Scientist: The target is an SRPBCC family protein: MKYSLRPEPIEFVQTAPKRRAWSADLAASPKQVFAALTDDPDTWKHWFPNFKGGGWLSEAPEGGHGVGARREVRLVKPVVFHETVMAYEEPTRWAYRIDGLTVPMCHALIEEWLIEPRGTGSRVTWTFAADPMPMIAFTLRFMPWAMSSTFRRAMKNLDRRLAPISA

The starting minibinder is: SEEELRKFVEALKEFMREFLQEAVDDPDNDPAFAYFILPIPDGFPKLKPGIELTREERQAQADAFLEAWNAYLDEPLEEYLSQ

Predicted starting complex, target first:
Amino acid sequence: MKYSLRPEPIEFVQTAPKRRAWSADLAASPKQVFAALTDDPDTWKHWFPNFKGGGWLSEAPEGGHGVGARREVRLVKPVVFHETVMAYEEPTRWAYRIDGLTVPMCHALIEEWLIEPRGTGSRVTWTFAADPMPMIAFTLRFMPWAMSSTFRRAMKNLDRRLAPISA
Amino acid sequence: SEEELRKFVEALKEFMREFLQEAVDDPDNDPAFAYFILPIPDGFPKLKPGIELTREERQAQADAFLEAWNAYLDEPLEEYLSQ
């Protein structure tokens, strides 16, 4: 991995110098959404734009893929992330810390997914909590909608994937 | 510090060169993805999907984009250092 990030505790989601969050409403239930997010990372290629694949690097200390499990995420080449699960609260909260990546963008980064019931569906909130490198911090204030567009497409695709199959 | 900023600028230049070279070598590697992982300002040269282009055309758009990127990174560095 080309860049190692500073390990921060889960509280960094709230204390990071820069935070961005996006929300969307899905018809899928919180349980459906949580299961899809926490599934084999390779399955994200079916709904998340420019996601090319992934896999588990190791299990949690207690086994399985809860807190402490590590995964590799591969986007458009050569973009690769190595992540450690930091929170696993089914069906409402999932978070992971970025431990390594191939893009020189952040000194530290934690991503959090919050899933709230909304009627029979869900409100999903995706948060980036970062200590960005100086150039990234300088320009991030001008480009918030690009990430919003990607997130909206991802959530639309995910909701479509999770919709009941007509017989 | 100035040294850390210069190292960071060089890392971003190197990353973009590597990223766009992958798109030149593999037409399925979408170069427009750069707009989602890095804060690229408006007005940069367009990055068309590689499947619509020859290798020579992919190389040409990569070269044009890299020239703009490197110039862009040098400008904020000079502004930062002047403060």

Colleague: All structures and binding effects here are computed, and none is measured.

Scientist: Does I40V leave predicted binding intact?

Colleague: No, it impairs it severely, leaving no reliable pose. The binder's loop residue I40 only grazes the target's M143, so the contacts don't explain why losing one methyl group costs so much.

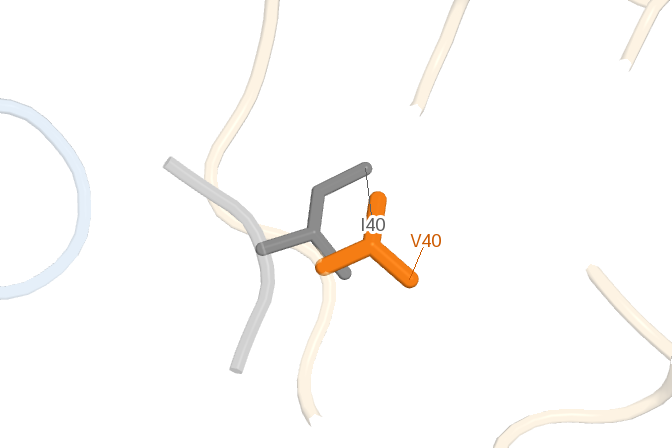
I40V, with no target residue close enough to draw; close-ups show old side chains in gray, new ones in orange and target residues in blue. Only one of the repeated predictions is pictured each time, with dashes for its possible hydrogen bonds; the discussion ignores those that don't recur across predictions.

Scientist: Does F15H compromise binding relative to the baseline?

Colleague: Yes, badly: the prediction gives no convincing complex. F15, in the binder's first helix, rests against the target's P78, V79, V103 and P104. Histidine is probably too small and polar for that hydrophobic patch.

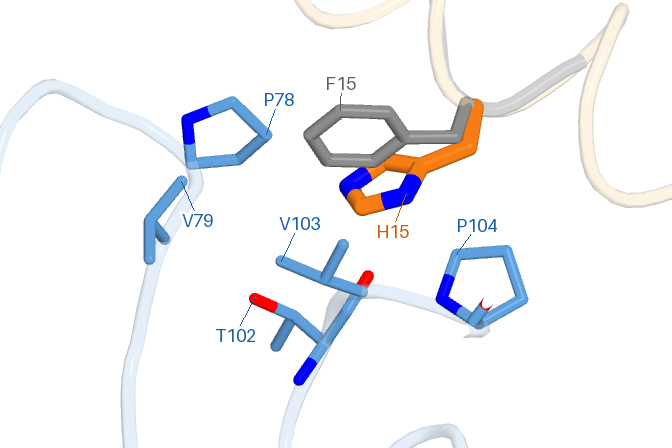
F15H laid onto the earlier pose, with target residues P78, V79, V103 and P104.

Scientist: Does F33M hurt or help?

Colleague: It is predicted to hurt greatly, with no dependable pose. F33, in the binder's second helix, lies against the target's N50, L75, V76 and V79. Methionine is also hydrophobic, but may lack the broad, rigid surface this site needs.

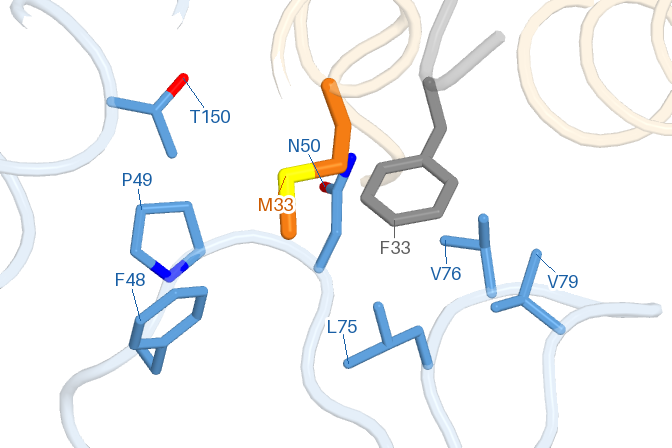
F33M with target residues N50, L75, V76 and V79.

Scientist: Does binding survive Y35L?

Colleague: No, the predicted complex becomes unreliable, a large loss. Y35, in the second helix, only brushes the target's A146, which explains little. Its ring may support the binder's own shape.

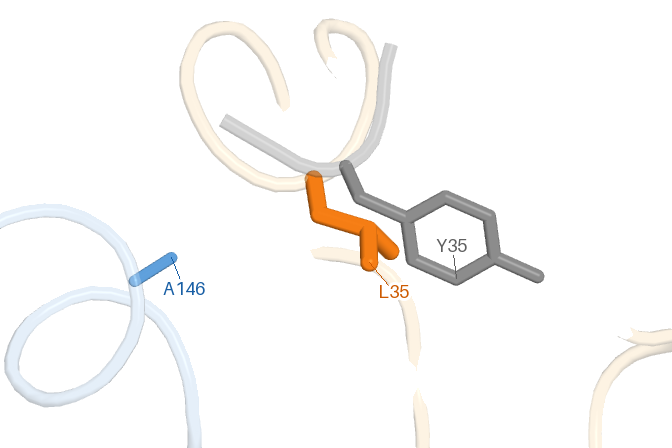
Y35L with target residue A146.

Scientist: Do N29T and F33V together compromise binding?

Colleague: Yes, heavily, and no trustworthy pose is predicted. The binder's loop residue N29 touches the target's K77 and hydrogen-bonds to its backbone. Threonine may not reach, while valine removes the ring at 33. This mutant can't separate the two effects.

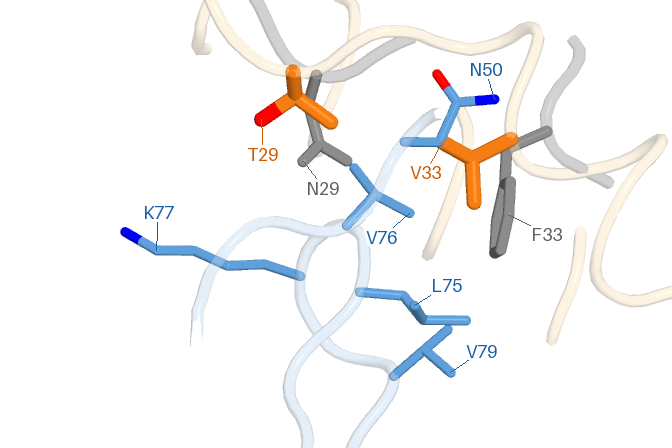
N29T and F33V with target residues N50, L75, V76, K77 and V79.

Scientist: Does N29V alone hurt or help?

Colleague: It hurts predicted binding sharply, leaving the pose unresolved. Valine's side chain cannot hydrogen-bond to the target's K77 backbone. Both replacements at 29 are short and branched, so asparagine's shape may matter along with its amide.

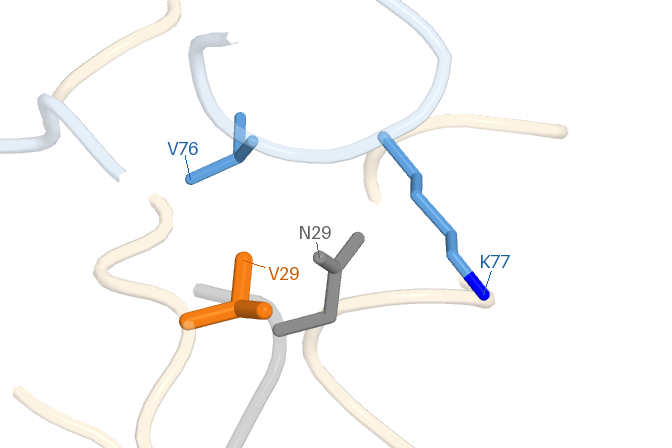
N29V with target residues V76 and K77.

Scientist: Does Y80R leave binding intact?

Colleague: Yes, and predicted binding improves greatly, so this mutant becomes the baseline. Y80, near the binder's C-terminus, has no stable target contact, whereas arginine lies against the target's M135, plausibly using its long hydrocarbon stem. The binder's N29 also gains the target's V76, while its F8 loses P134.

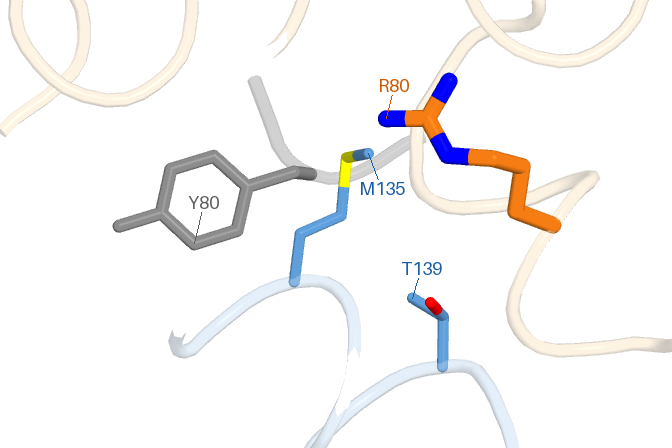
Y80R, with the old binder laid onto the new pose, beside target residues M135 and T139.

Scientist: Does D30N compromise the new baseline?

Colleague: Yes, severely; no credible pose is predicted. The binder's loop residue D30 has only glancing contact with the target's N50 and V76. That doesn't explain the loss, though the charge might stabilize the loop leading into the second helix.

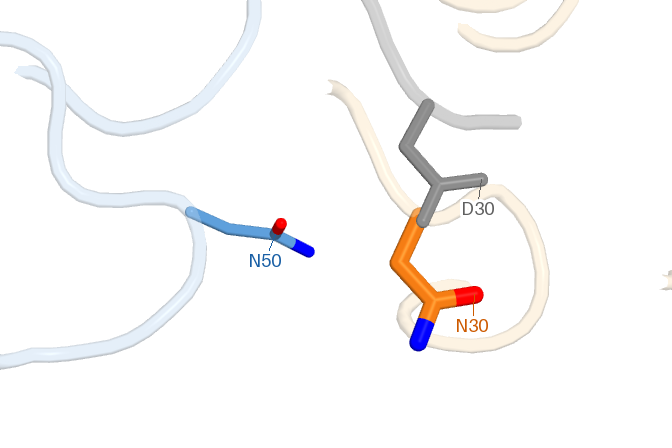
D30N with target residue N50.

Scientist: Does I37L hurt or help?

Colleague: It hurts in the prediction. I37, in the second helix, touches the target's V103. Leucine keeps that contact and adds V79, but the salt bridge from the binder's D26 to the target's K77 disappears. The different branching may shift how the binder sits.

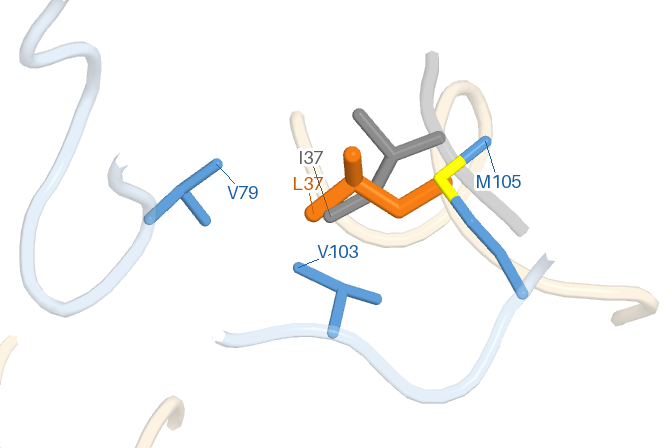
I37L with target residues V79, V103 and M105.

Scientist: Do F8N and L81P together preserve binding?

Colleague: Yes, predicted binding improves, and both join the baseline. F8, in the first helix, lies against the target's P104, M133, M135 and I136. Asparagine instead hydrogen-bonds to the backbone of P104 and M135 and touches M133 and P134. Near the binder's tail, proline gives up L81's contact with the target's T139.

The binder's E4 and L5 also gain the target's P134, and E4 hydrogen-bonds to H107, while the binder's A11 loses Y3. The backbone bonds are an appealing explanation, but neither mutation is tested alone.

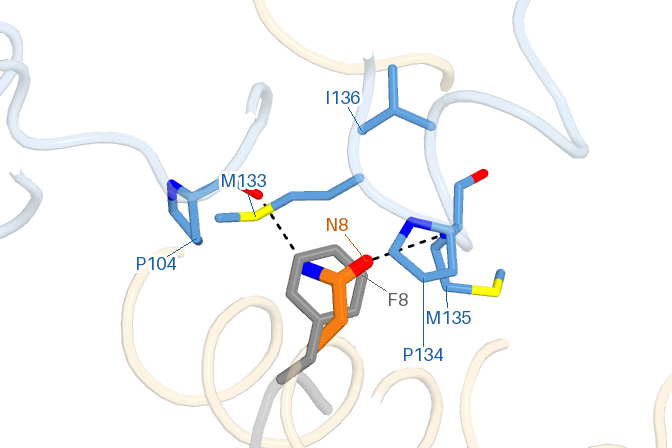
F8N with target residues P104, M133, P134, M135 and I136.

Scientist: Does A11D compromise binding?

Colleague: No, it's a predicted improvement and is carried forward. Alanine, in the first helix, touches the target's P104. Aspartate keeps that and reaches Y3, and the binder's F36 gains the target's W126. No new salt bridge appears, so the benefit may come from a closer fit.

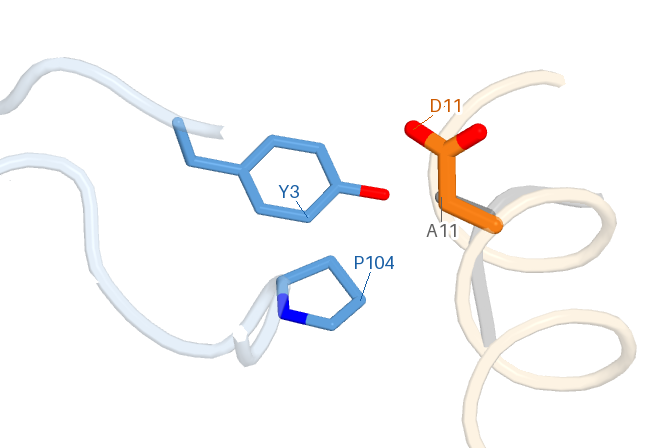
A11D with target residues Y3 and P104.

Scientist: Do N8Y and P39M together hurt or help?

Colleague: They hurt predicted binding a great deal. Tyrosine still touches the target's M133 and P134 but loses both backbone hydrogen bonds, and the binder's L5 and V9 lose their hold on M135.

The binder's loop residue P39 nestles against the target's I136, T139, L140, M143 and W145. Methionine trades the last two for F128 and M147 and adds a backbone hydrogen bond to T139, but may loosen the loop. Either mutation could be responsible.

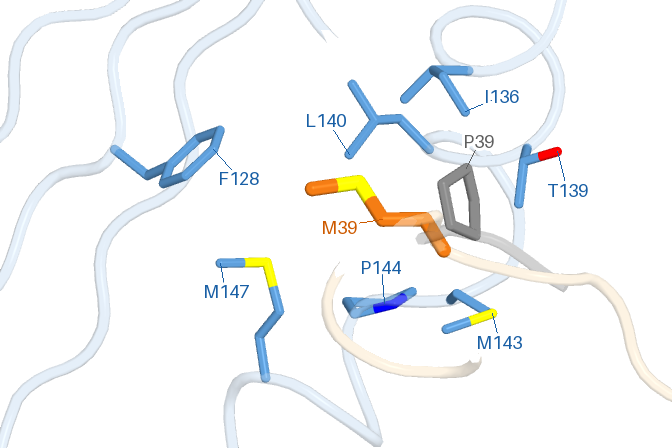
N8Y and P39M, shown at position 39 with target residues including I136, T139, L140 and M143.

Scientist: Does I40R leave binding intact?

Colleague: No, predicted binding weakens. Arginine grazes the target's F142 instead of M143. The binder's N8 and F36 gain contact with the target's M135 and A146 respectively, but its F19 loses V79, F33 loses N50 and F36 loses F48. Since valine also fares poorly, isoleucine may help position this loop.

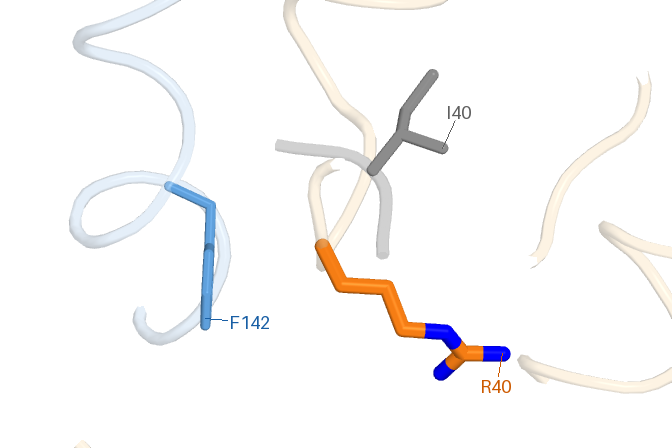
I40R, with the old binder laid onto the new pose, beside target residue F142.

Scientist: Does Y35F compromise binding?

Colleague: No, it roughly matches the baseline in the prediction, and tyrosine stays. Either ring just brushes the target's A146, although the binder's E14 loses its salt bridge to the target's K2. Given Y35L, the ring seems to matter more than the hydroxyl.

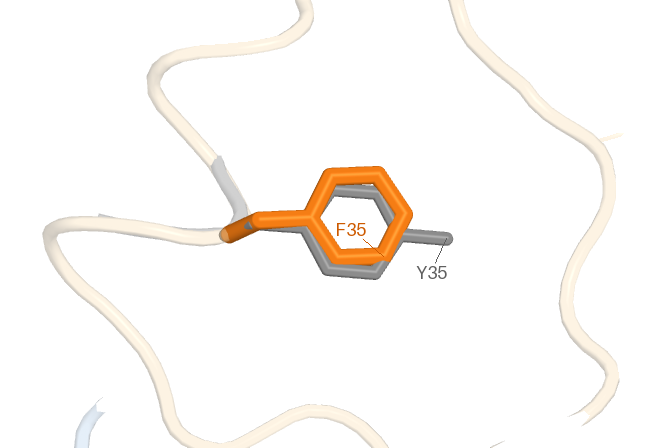
Y35F, with no target residue close enough to draw.

Scientist: Does L77M hurt or help?

Colleague: Neither: predicted binding is about the same, and leucine stays. In the binder's tail, both side chains touch the target's M135 and F138, suggesting that either hydrophobic shape fits.

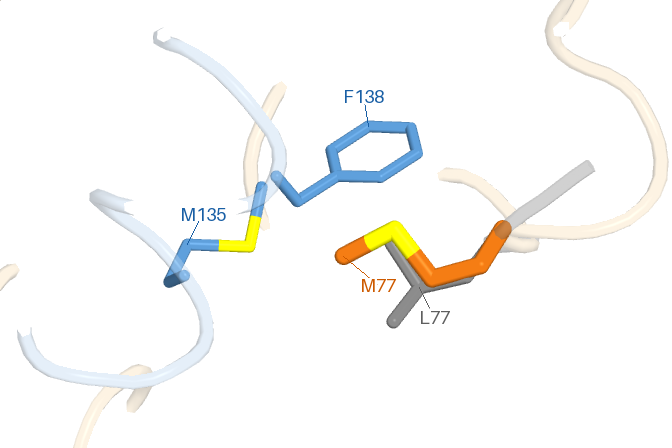
L77M with target residues M135 and F138.

Scientist: Does binding withstand F19D?

Colleague: No, it is predicted to suffer severely, with no reliable pose. F19, in the first helix, covers the target's V76, P78 and V79. Aspartate probably strips away that cover and puts a charge against nonpolar groups.

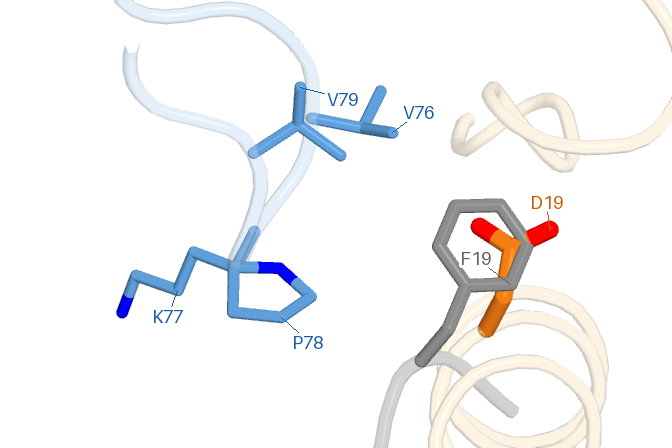
F19D with target residues V76, K77, P78 and V79.

Scientist: Which design comes out best?

Colleague: The one carrying F8N, A11D, Y80R and L81P. Its modelled interface is confident, and its predicted binding is far better than the start's.

Its sequence is: SEEELRKNVEDLKEFMREFLQEAVDDPDNDPAFAYFILPIPDGFPKLKPGIELTREERQAQADAFLEAWNAYLDEPLEERPSQ

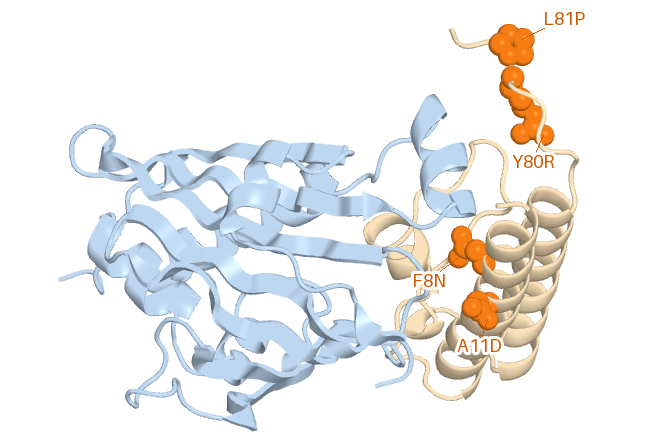
The final complex, with the target pale blue, the binder pale orange and side chains that differ from the start as orange spheres.

Scientist: What does this target want from a binder?

Colleague: The predictions favor phenylalanines at binder positions 15, 19 and 33, covering the target's hydrophobic surface around V76, P78, V79, V103 and P104. The binder's L12, L73 and L77 meet the target's M135, with methionine acceptable at 77, while its F36, I37 and P39 extend the nonpolar contact.

Among polar residues, they favor N29 and, with less certainty, N8, both bonding to the target's backbone, along with D11 and R80, although R80 has no steady contact in the final complex.

They argue against shrinking the central rings or making them polar, and against assuming that conservative swaps or lightly touching positions are safe. Keep D30, isoleucine at 37 and 40, and an aromatic ring at 35.